Scientist: This site on a phage protein is crowded with acidic side chains, mixed with hydrophobic ones and a few lysines. How does an antibody Fv pay for stripping water from so much charge?

The target is: MQLTIKNKDLNTLYRVLDKIKITNMRANRGRAKLLAKVVDKINEYAKDETDLIDMYAAKDKDDKFVIDEHKNIKLADPAKLDELNDLLNELADEEIVIKGGEYSKRFIDFLNFLEECEDEFTSSEIILIDNILEQFEESKKGE

The starting Fv is: VH: EVQLQQSGPELVKPGASVKMSCKASGYTFTLNYIHWVKQKPGQGLEWIGYIKPVLGTTKYNEKFKGKATLTSDKSSSTAYMELSSLTSEDSAVYYCARAKSMQYWGQGTLVTVSA VL: DIVMTQSPATLSVTPGDRVSLSCRASQSIRNYLHWYRQKSHESPRLLIKYADQLVSGIPSRFSGSGSGSDFTLSINSVEPEDVGVYYCQNNYAKPYTFGSGTKLEIK

The predicted pose of the binder on its target:
Amino acid sequence: MQLTIKNKDLNTLYRVLDKIKITNMRANRGRAKLLAKVVDKINEYAKDETDLIDMYAAKDKDDKFVIDEHKNIKLADPAKLDELNDLLNELADEEIVIKGGEYSKRFIDFLNFLEECEDEFTSSEIILIDNILEQFEESKKGE
Amino acid sequence: EVQLQQSGPELVKPGASVKMSCKASGYTFTLNYIHWVKQKPGQGLEWIGYIKPVLGTTKYNEKFKGKATLTSDKSSSTAYMELSSLTSEDSAVYYCARAKSMQYWGQGTLVTVSA
Amino acid sequence: DIVMTQSPATLSVTPGDRVSLSCRASQSIRNYLHWYRQKSHESPRLLIKYADQLVSGIPSRFSGSGSGSDFTLSINSVEPEDVGVYYCQNNYAKPYTFGSGTKLEIK
């Protein structure tokens, strides 16, 4: 069992997983294992983001980022702002894979619960959850 | 509690179309499945397809493609099924059912196609 | 399409009997198997979901077992209100096919 998620959707997925109320122990264990992997991917995304910004950021004499009056990181070359934004947008749209591995059975327990879930979600959360459940449905055909 | 109210019985001529409704009481903005199921008199159950009313996404049993059309109106929490080119083979009770596991069922809509 | 085969077609019992209804899928459907009961002139009612999960409000005399392709619905002490037709359903792969049913009758 595996899920493909865009970097920019990871925080929404975290919030959905964190707020769902689950009394079924197997499904809740699946949620917990999935949540742990989502946190790992969030940390990877944050590091990749910081690495990109580091390549363009102005630095002071102590090798620290220079911050402007609006709390924004100042670029070493302001003419490269569009280039940096393009790379950050590309990174945000990059798809990452979350694999269940030895926890695939627990992921399936959670996804079966999610299919039956009647909690209220925002429109953006419904779109993300629907994408995940469509991937789950397709995985049933494969193996 | 979840309630599904279906439209009343229909008596129709061969070749006509019929559109029936399934209204969910309660509220909106959830991961819903509204399934449609056919049952001919004295016979078993046959899955037609589902719609996800909030998103409008549909999936059909291949047997019913071209016969059944599933739509929804999310502002009224109502799903619809239209049956086209009716024949005597279409005379049945048609149920709607909610949730992936079809936990909540409507009372059924009787369609009678009479020559 | 996944074919769901139910047996027996009809089961005549005395109240208090323990009964088992069989459902076989033409291929593995893992645990994506649901059981319904339909009383005369009523809508079907979900009894068991995912092979063995008893639905809230269904009496504890009902239980489900099995996985893969062989499934059983058990009633440990049949009551008169259990009369009806019992259907199993594949919910693993589309189309979500039903079995032909087992009719439960009281002698």

Colleague: It needs well-placed polar partners. All structures and binding effects here are predictions, not experimental findings. Numbering runs sequentially along each chain. Residues marked heavy or light are the antibody's; the rest are the target's. The reference is the best design so far.

Scientist: Take heavy Thr30 to Ser, heavy Lys52 to Arg and heavy Lys100 to Arg. The threonine hydrogen-bonds to Asp119's backbone; the lysines pair with Asp130 and Glu134, and with Glu115 and Glu137, respectively. Is binding diminished?

Colleague: No, predicted binding is undiminished, but no better, so the reference stands. The serine rests against Glu118 and the arginines keep those salt bridges, probably exchanging like for like.

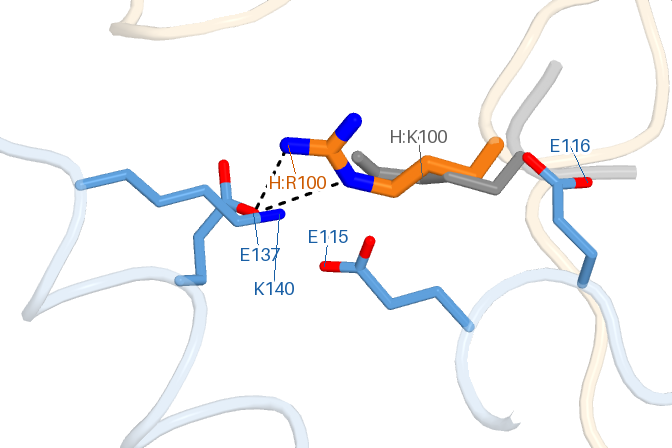
Heavy Lys100 to Arg near Glu115, Glu137 and Lys140, with the old side chain gray, the new orange and target residues blue. Each close-up shows one of several predicted models, with close polar atoms joined by dashes; some don't hold up in repeat predictions, and the text doesn't count them.

Scientist: What do heavy Arg98 to Tyr, light Tyr92 to Glu and light Tyr96 to Arg do to affinity? The originals contact Glu118, Lys140 and Glu137, respectively.

Colleague: They sharply reduce predicted affinity, leaving no reliable structure. Losing the arginine's salt bridge may contribute, but no mutation is isolated.

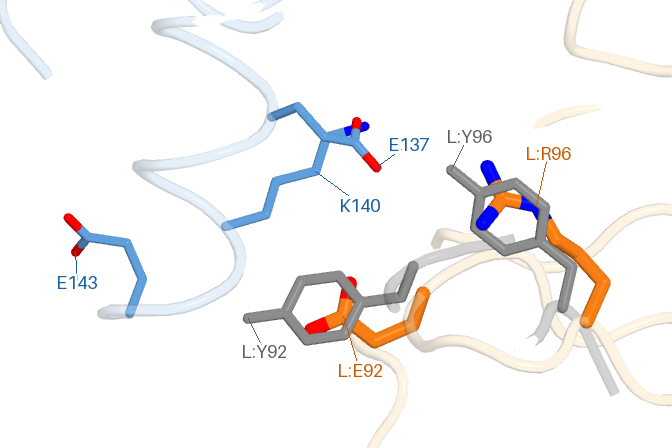
Light Tyr92 to Glu and light Tyr96 to Arg near Glu137 and Lys140.

Scientist: Light Tyr96 in CDR-L3 hydrogen-bonds to Glu137. Does light Tyr96 to Lys improve binding, or is it a liability?

Colleague: Neither; it's predicted to be neutral. The lysine pairs with Glu137 while light Lys94 lets go, so one bridge apparently replaces another.

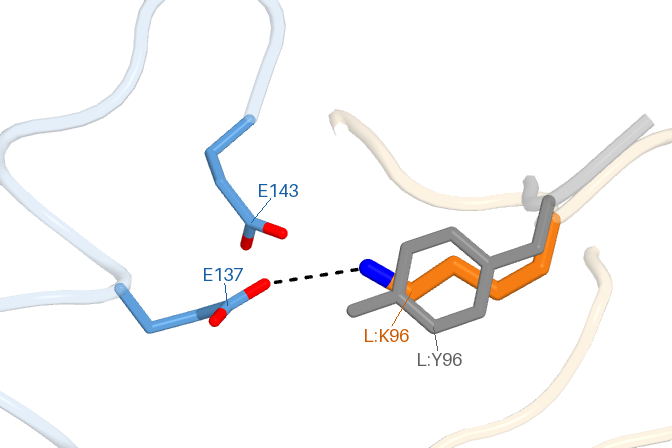
Light Tyr96 to Lys near Glu137.

Scientist: Heavy Tyr50 grazes Glu134, heavy Leu55 lies against Ile126 and Asp130, and light Tyr32 contacts Asn112 and Lys140. Are heavy Tyr50 to Ile, heavy Leu55 to Tyr and light Tyr32 to His a gain or a loss?

Colleague: Seemingly a large loss in predicted binding. The complex is too uncertain for its contacts to explain why.

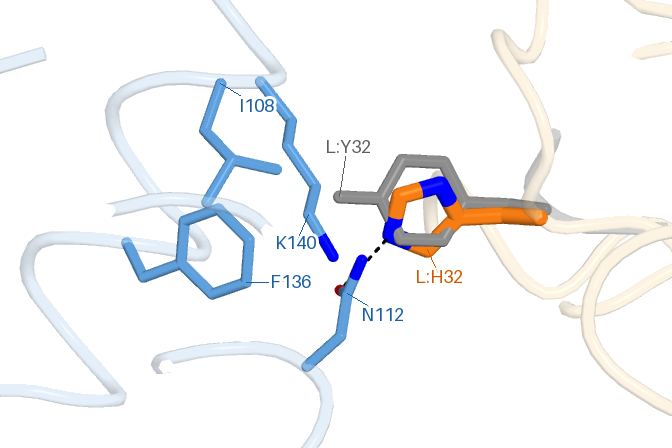
Light Tyr32 to His near Asn112 and Lys140.

Scientist: In CDR-H1, heavy Phe29 makes no lasting contact, and heavy Thr30 reaches Asp119's backbone. Is binding diminished by heavy Phe29 to Asn with heavy Thr30 to Ser?

Colleague: No, predicted binding is enhanced, and this becomes the reference. The asparagine makes a backbone-to-backbone hydrogen bond with Phe121, and the serine meets Glu118. Together they may seat CDR-H1 better against the target's loop.

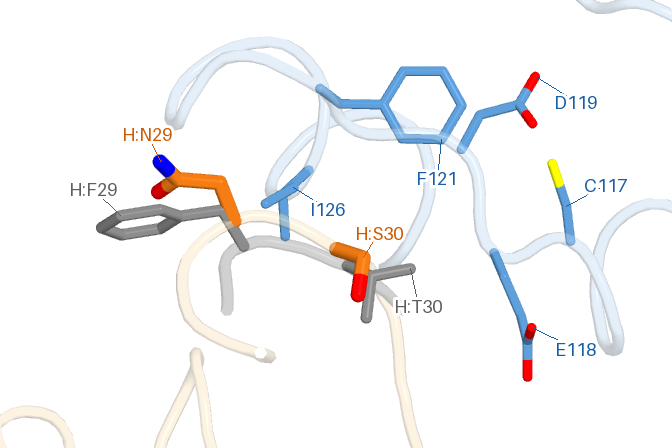
Heavy Phe29 to Asn and heavy Thr30 to Ser near Glu118, Asp119 and Phe121.

Scientist: Light Tyr92 leans on Lys140 and hydrogen-bonds to its backbone. What does light Tyr92 to Thr do to affinity?

Colleague: It raises predicted affinity, so we carry it forward. Threonine only brushes Glu137 and Lys140, so the contacts don't explain the gain.

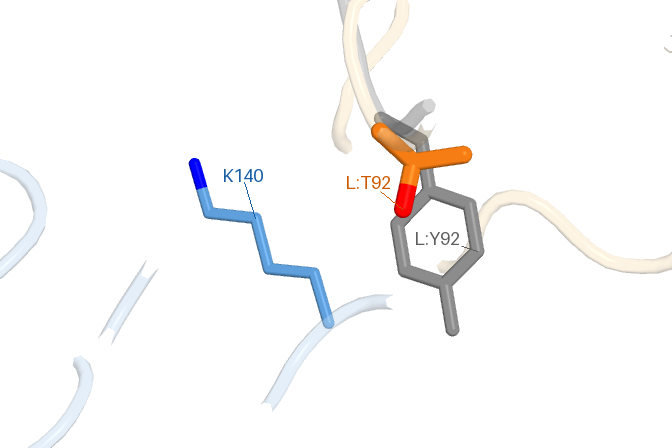
Light Tyr92 to Thr near Lys140.

Scientist: Light Tyr32 hydrogen-bonds to Asn112 and packs against it and Lys140. Does light Tyr32 to Pro help or hurt?

Colleague: Neither, by prediction, so tyrosine stays. Proline keeps only the Lys140 contact, and light Thr92 moves against that lysine, perhaps compensating.

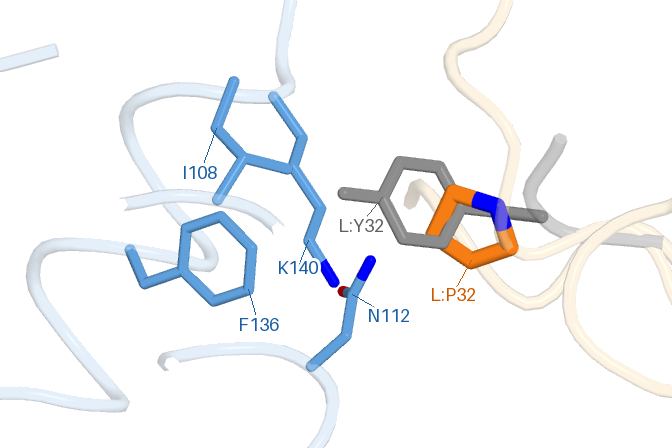
Light Tyr32 to Pro near Asn112 and Lys140.

Scientist: Heavy Asn29 has that backbone bond to Phe121. Is heavy Asn29 to His a gain or a loss?

Colleague: Seemingly a wash in modelled binding, so asparagine stays. Histidine merely skims Glu120, Phe121 and Ile126, suggesting the bond isn't essential.

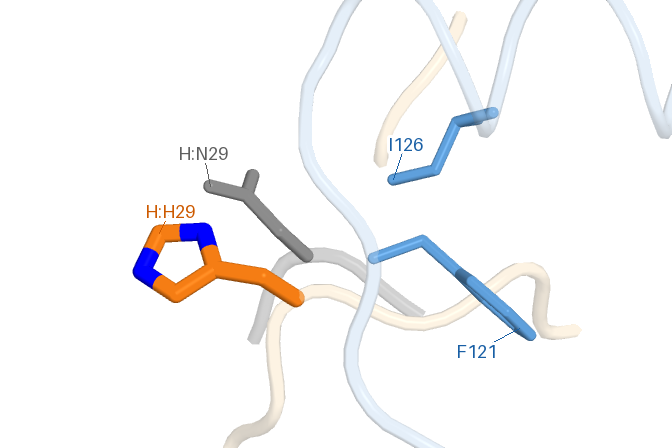
Heavy Asn29 to His near Phe121 and Ile126.

Scientist: Light Thr92 sits loosely by Glu137 and Lys140. Is binding diminished by light Thr92 to Glu?

Colleague: Yes, predicted binding is diminished. The glutamate forms no salt bridge with Lys140, and probably adds unwelcome negative charge near Glu137.

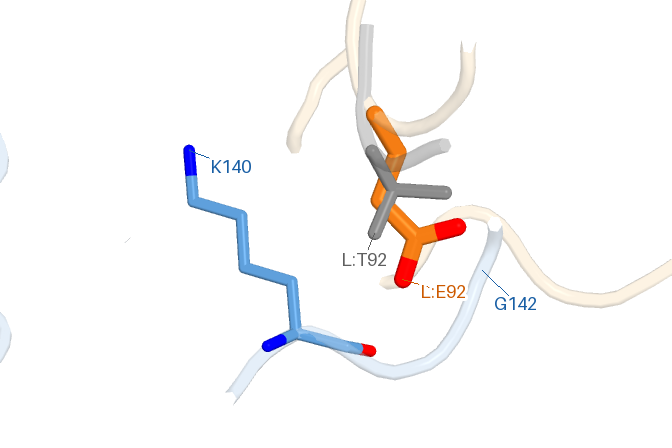
Light Thr92 to Glu near Lys140.

Scientist: What about heavy Tyr50 to Arg with light Thr92 to Tyr? The old residues have only glancing contacts, the first with Glu134, the second with Glu137 and Lys140.

Colleague: They reduce predicted affinity. The arginine pairs with Glu134 and the tyrosine regains Lys140, but heavy Lys100 loses Glu137. Tyrosine already fared worse than threonine here, so the arginine needn't be responsible.

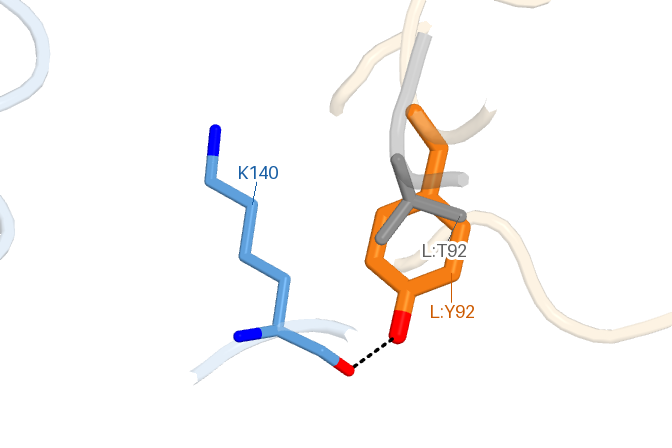
Light Thr92 to Tyr near Lys140.

Scientist: Do heavy Asn32 to Asp, light Asn91 to Gly and light Thr92 to Leu improve binding? The first original grazes Glu118, the others Lys140.

Colleague: They're predicted to be neutral, and aren't kept. Leucine packs against Lys140, while the other two make no stable contact. Heavy Arg98 loses Glu118 as heavy Tyr104 picks it up, so the changes may cancel.

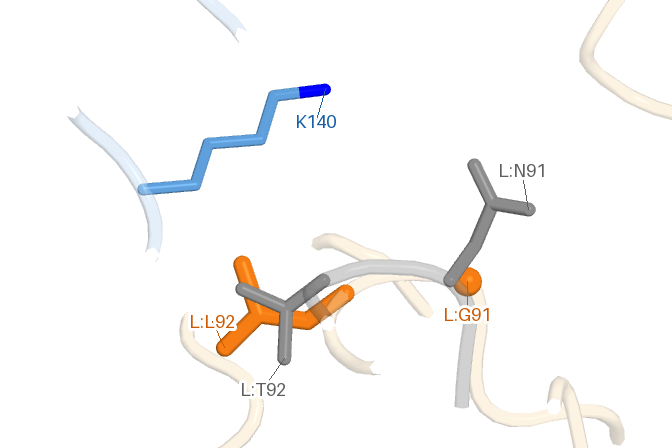
Light Asn91 to Gly and light Thr92 to Leu near Lys140.

Scientist: Heavy Asn32 brushes Glu118, heavy Ala99 brushes Glu116 and Glu118, and heavy Lys100 packs against Glu115 and pairs with Glu137. Are heavy Asn32 to Ser, heavy Ala99 to Lys and heavy Lys100 to Arg a gain or a loss?

Colleague: Seemingly a gain in predicted binding, giving a new reference. The serine hydrogen-bonds to Glu118, the lysine to Glu116's backbone, and the arginine bridges Glu115 and Glu137. Light Lys49 also pairs with Glu116. Added donors and positive charge plausibly suit this acidic cluster, though the credit can't be divided.

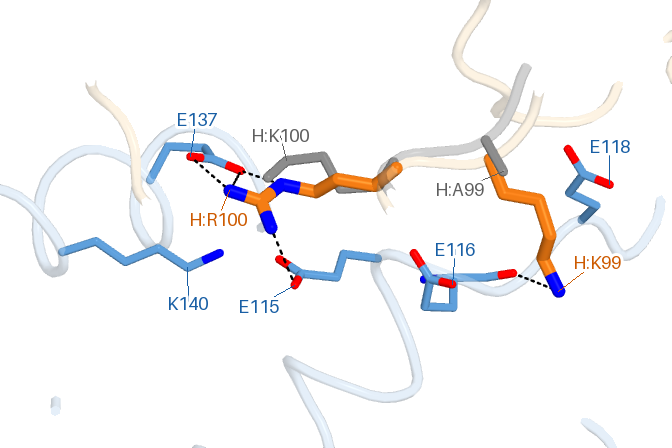
Heavy Ala99 to Lys and heavy Lys100 to Arg near Glu115, Glu116, Glu118 and Glu137.

Scientist: Heavy Leu31 rests on Asp130, heavy Ser32 bonds to Glu118, and light Tyr50 to Glu115 and Asn112's backbone. Is binding diminished by heavy Leu31 to Phe, heavy Ser32 to Tyr and light Tyr50 to Phe?

Colleague: Yes, the prediction is weaker binding. Heavy Phe31 additionally reaches Ile129 and Leu133, but those hydrogen bonds vanish, along with light Lys49's salt bridge. Extra packing apparently can't replace them.

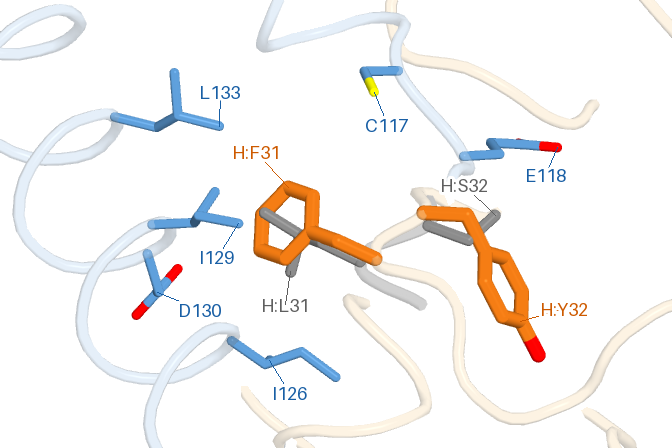
Heavy Leu31 to Phe and heavy Ser32 to Tyr near Glu118, Ile129, Asp130 and Leu133.

Scientist: Heavy Leu55 covers Ile126 and Asp130, and light Arg30 now skims Ser139 and Lys140. What do heavy Leu55 to Lys and light Arg30 to Tyr do to affinity?

Colleague: They reduce it, by prediction. The lysine pairs with Asp130 and the tyrosine reaches Glu143, but the antibody shifts. CDR-H1 loses its hydrogen bonds to Phe121 and Glu118, which may outweigh the additions.

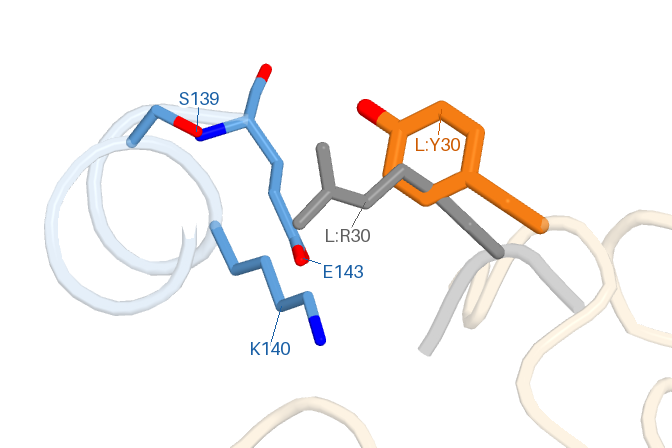
Light Arg30 to Tyr near Ser139, Lys140 and Glu143.

Scientist: Heavy Ser101 hydrogen-bonds to Glu116, and light Tyr50 contacts Asn112, Glu115 and Glu116. Do heavy Ser101 to Lys and light Tyr50 to Trp improve binding, or are they a liability?

Colleague: They're a predicted liability. The lysine pairs with Glu116, but light Lys49 loses it. Tryptophan only packs against Asn112, and light Tyr32 loses that residue. The bulkier pair probably disrupts a polar network.

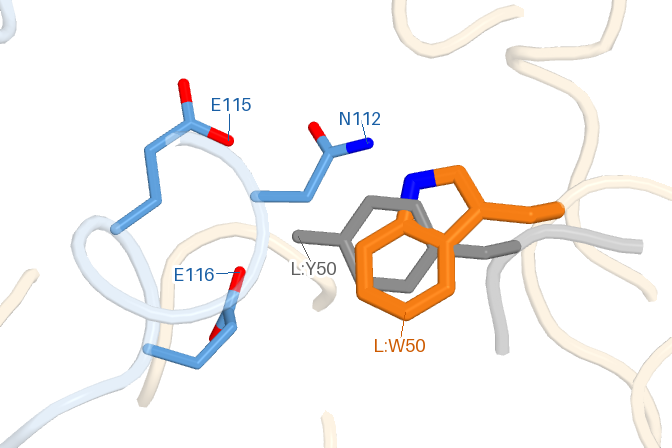
Light Tyr50 to Trp near Asn112, Glu115 and Glu116.

Scientist: Light Arg30 grazes Ser139 and Lys140, and light Ala93 grazes Lys141. Are light Arg30 to Lys and light Ala93 to Ser a gain or a loss?

Colleague: Seemingly neither, with predicted binding unchanged. Both contacts stay marginal, probably too peripheral to matter.

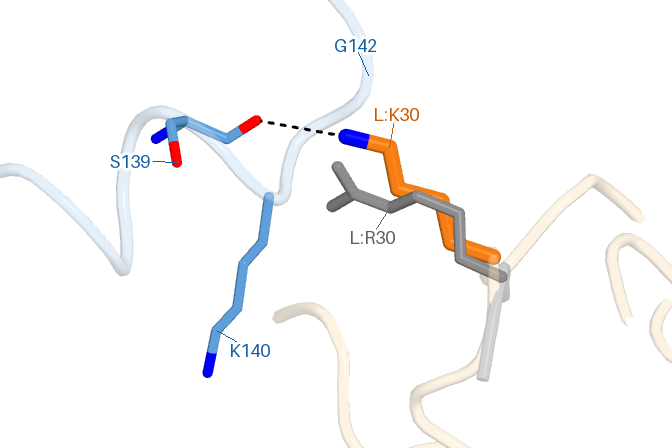
Light Arg30 to Lys near Ser139 and Lys140.

Scientist: Which design comes out best?

Colleague: The current reference, with heavy Asn29, Ser30, Ser32, Lys99 and Arg100, plus light Thr92. It is predicted to bind far better than the start, with a confidently modelled interface.

Its sequence is: VH: EVQLQQSGPELVKPGASVKMSCKASGYTNSLSYIHWVKQKPGQGLEWIGYIKPVLGTTKYNEKFKGKATLTSDKSSSTAYMELSSLTSEDSAVYYCARKRSMQYWGQGTLVTVSA VL: DIVMTQSPATLSVTPGDRVSLSCRASQSIRNYLHWYRQKSHESPRLLIKYADQLVSGIPSRFSGSGSGSDFTLSINSVEPEDVGVYYCQNNTAKPYTFGSGTKLEIK

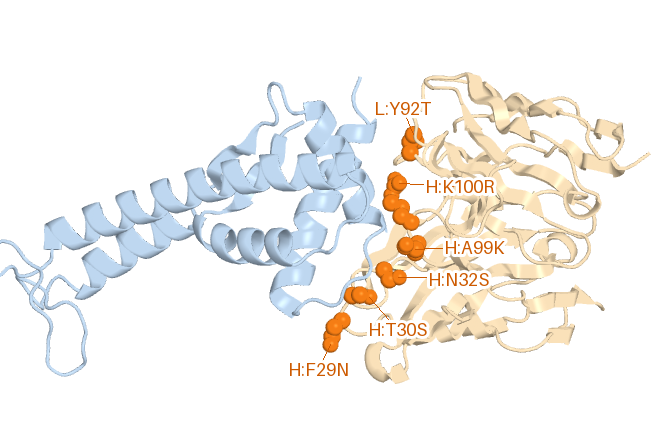
The final complex, target pale blue and antibody pale orange, with side chains that differ from the start as orange spheres.

Scientist: So what does this target want?

Colleague: The predictions favor positive side chains at heavy 98 to 100 and light 49, facing Glu115, Glu116, Glu118 and Glu137, and at heavy 52, facing Asp130 and Glu134. The best design surrounds these with small polar residues at heavy 29, 30, 32 and 101, aliphatic ones at heavy 31, 54 and 55 by Ile126 and Asp130, and hydrogen-bonding tyrosine at light 50. Light 92 does best with threonine.

They disfavor glutamate or tyrosine at light 92, and combinations that trade hydrogen bonds for aromatic bulk. Added positive charge is no sure gain, particularly when it merely takes a carboxylate from a neighbor.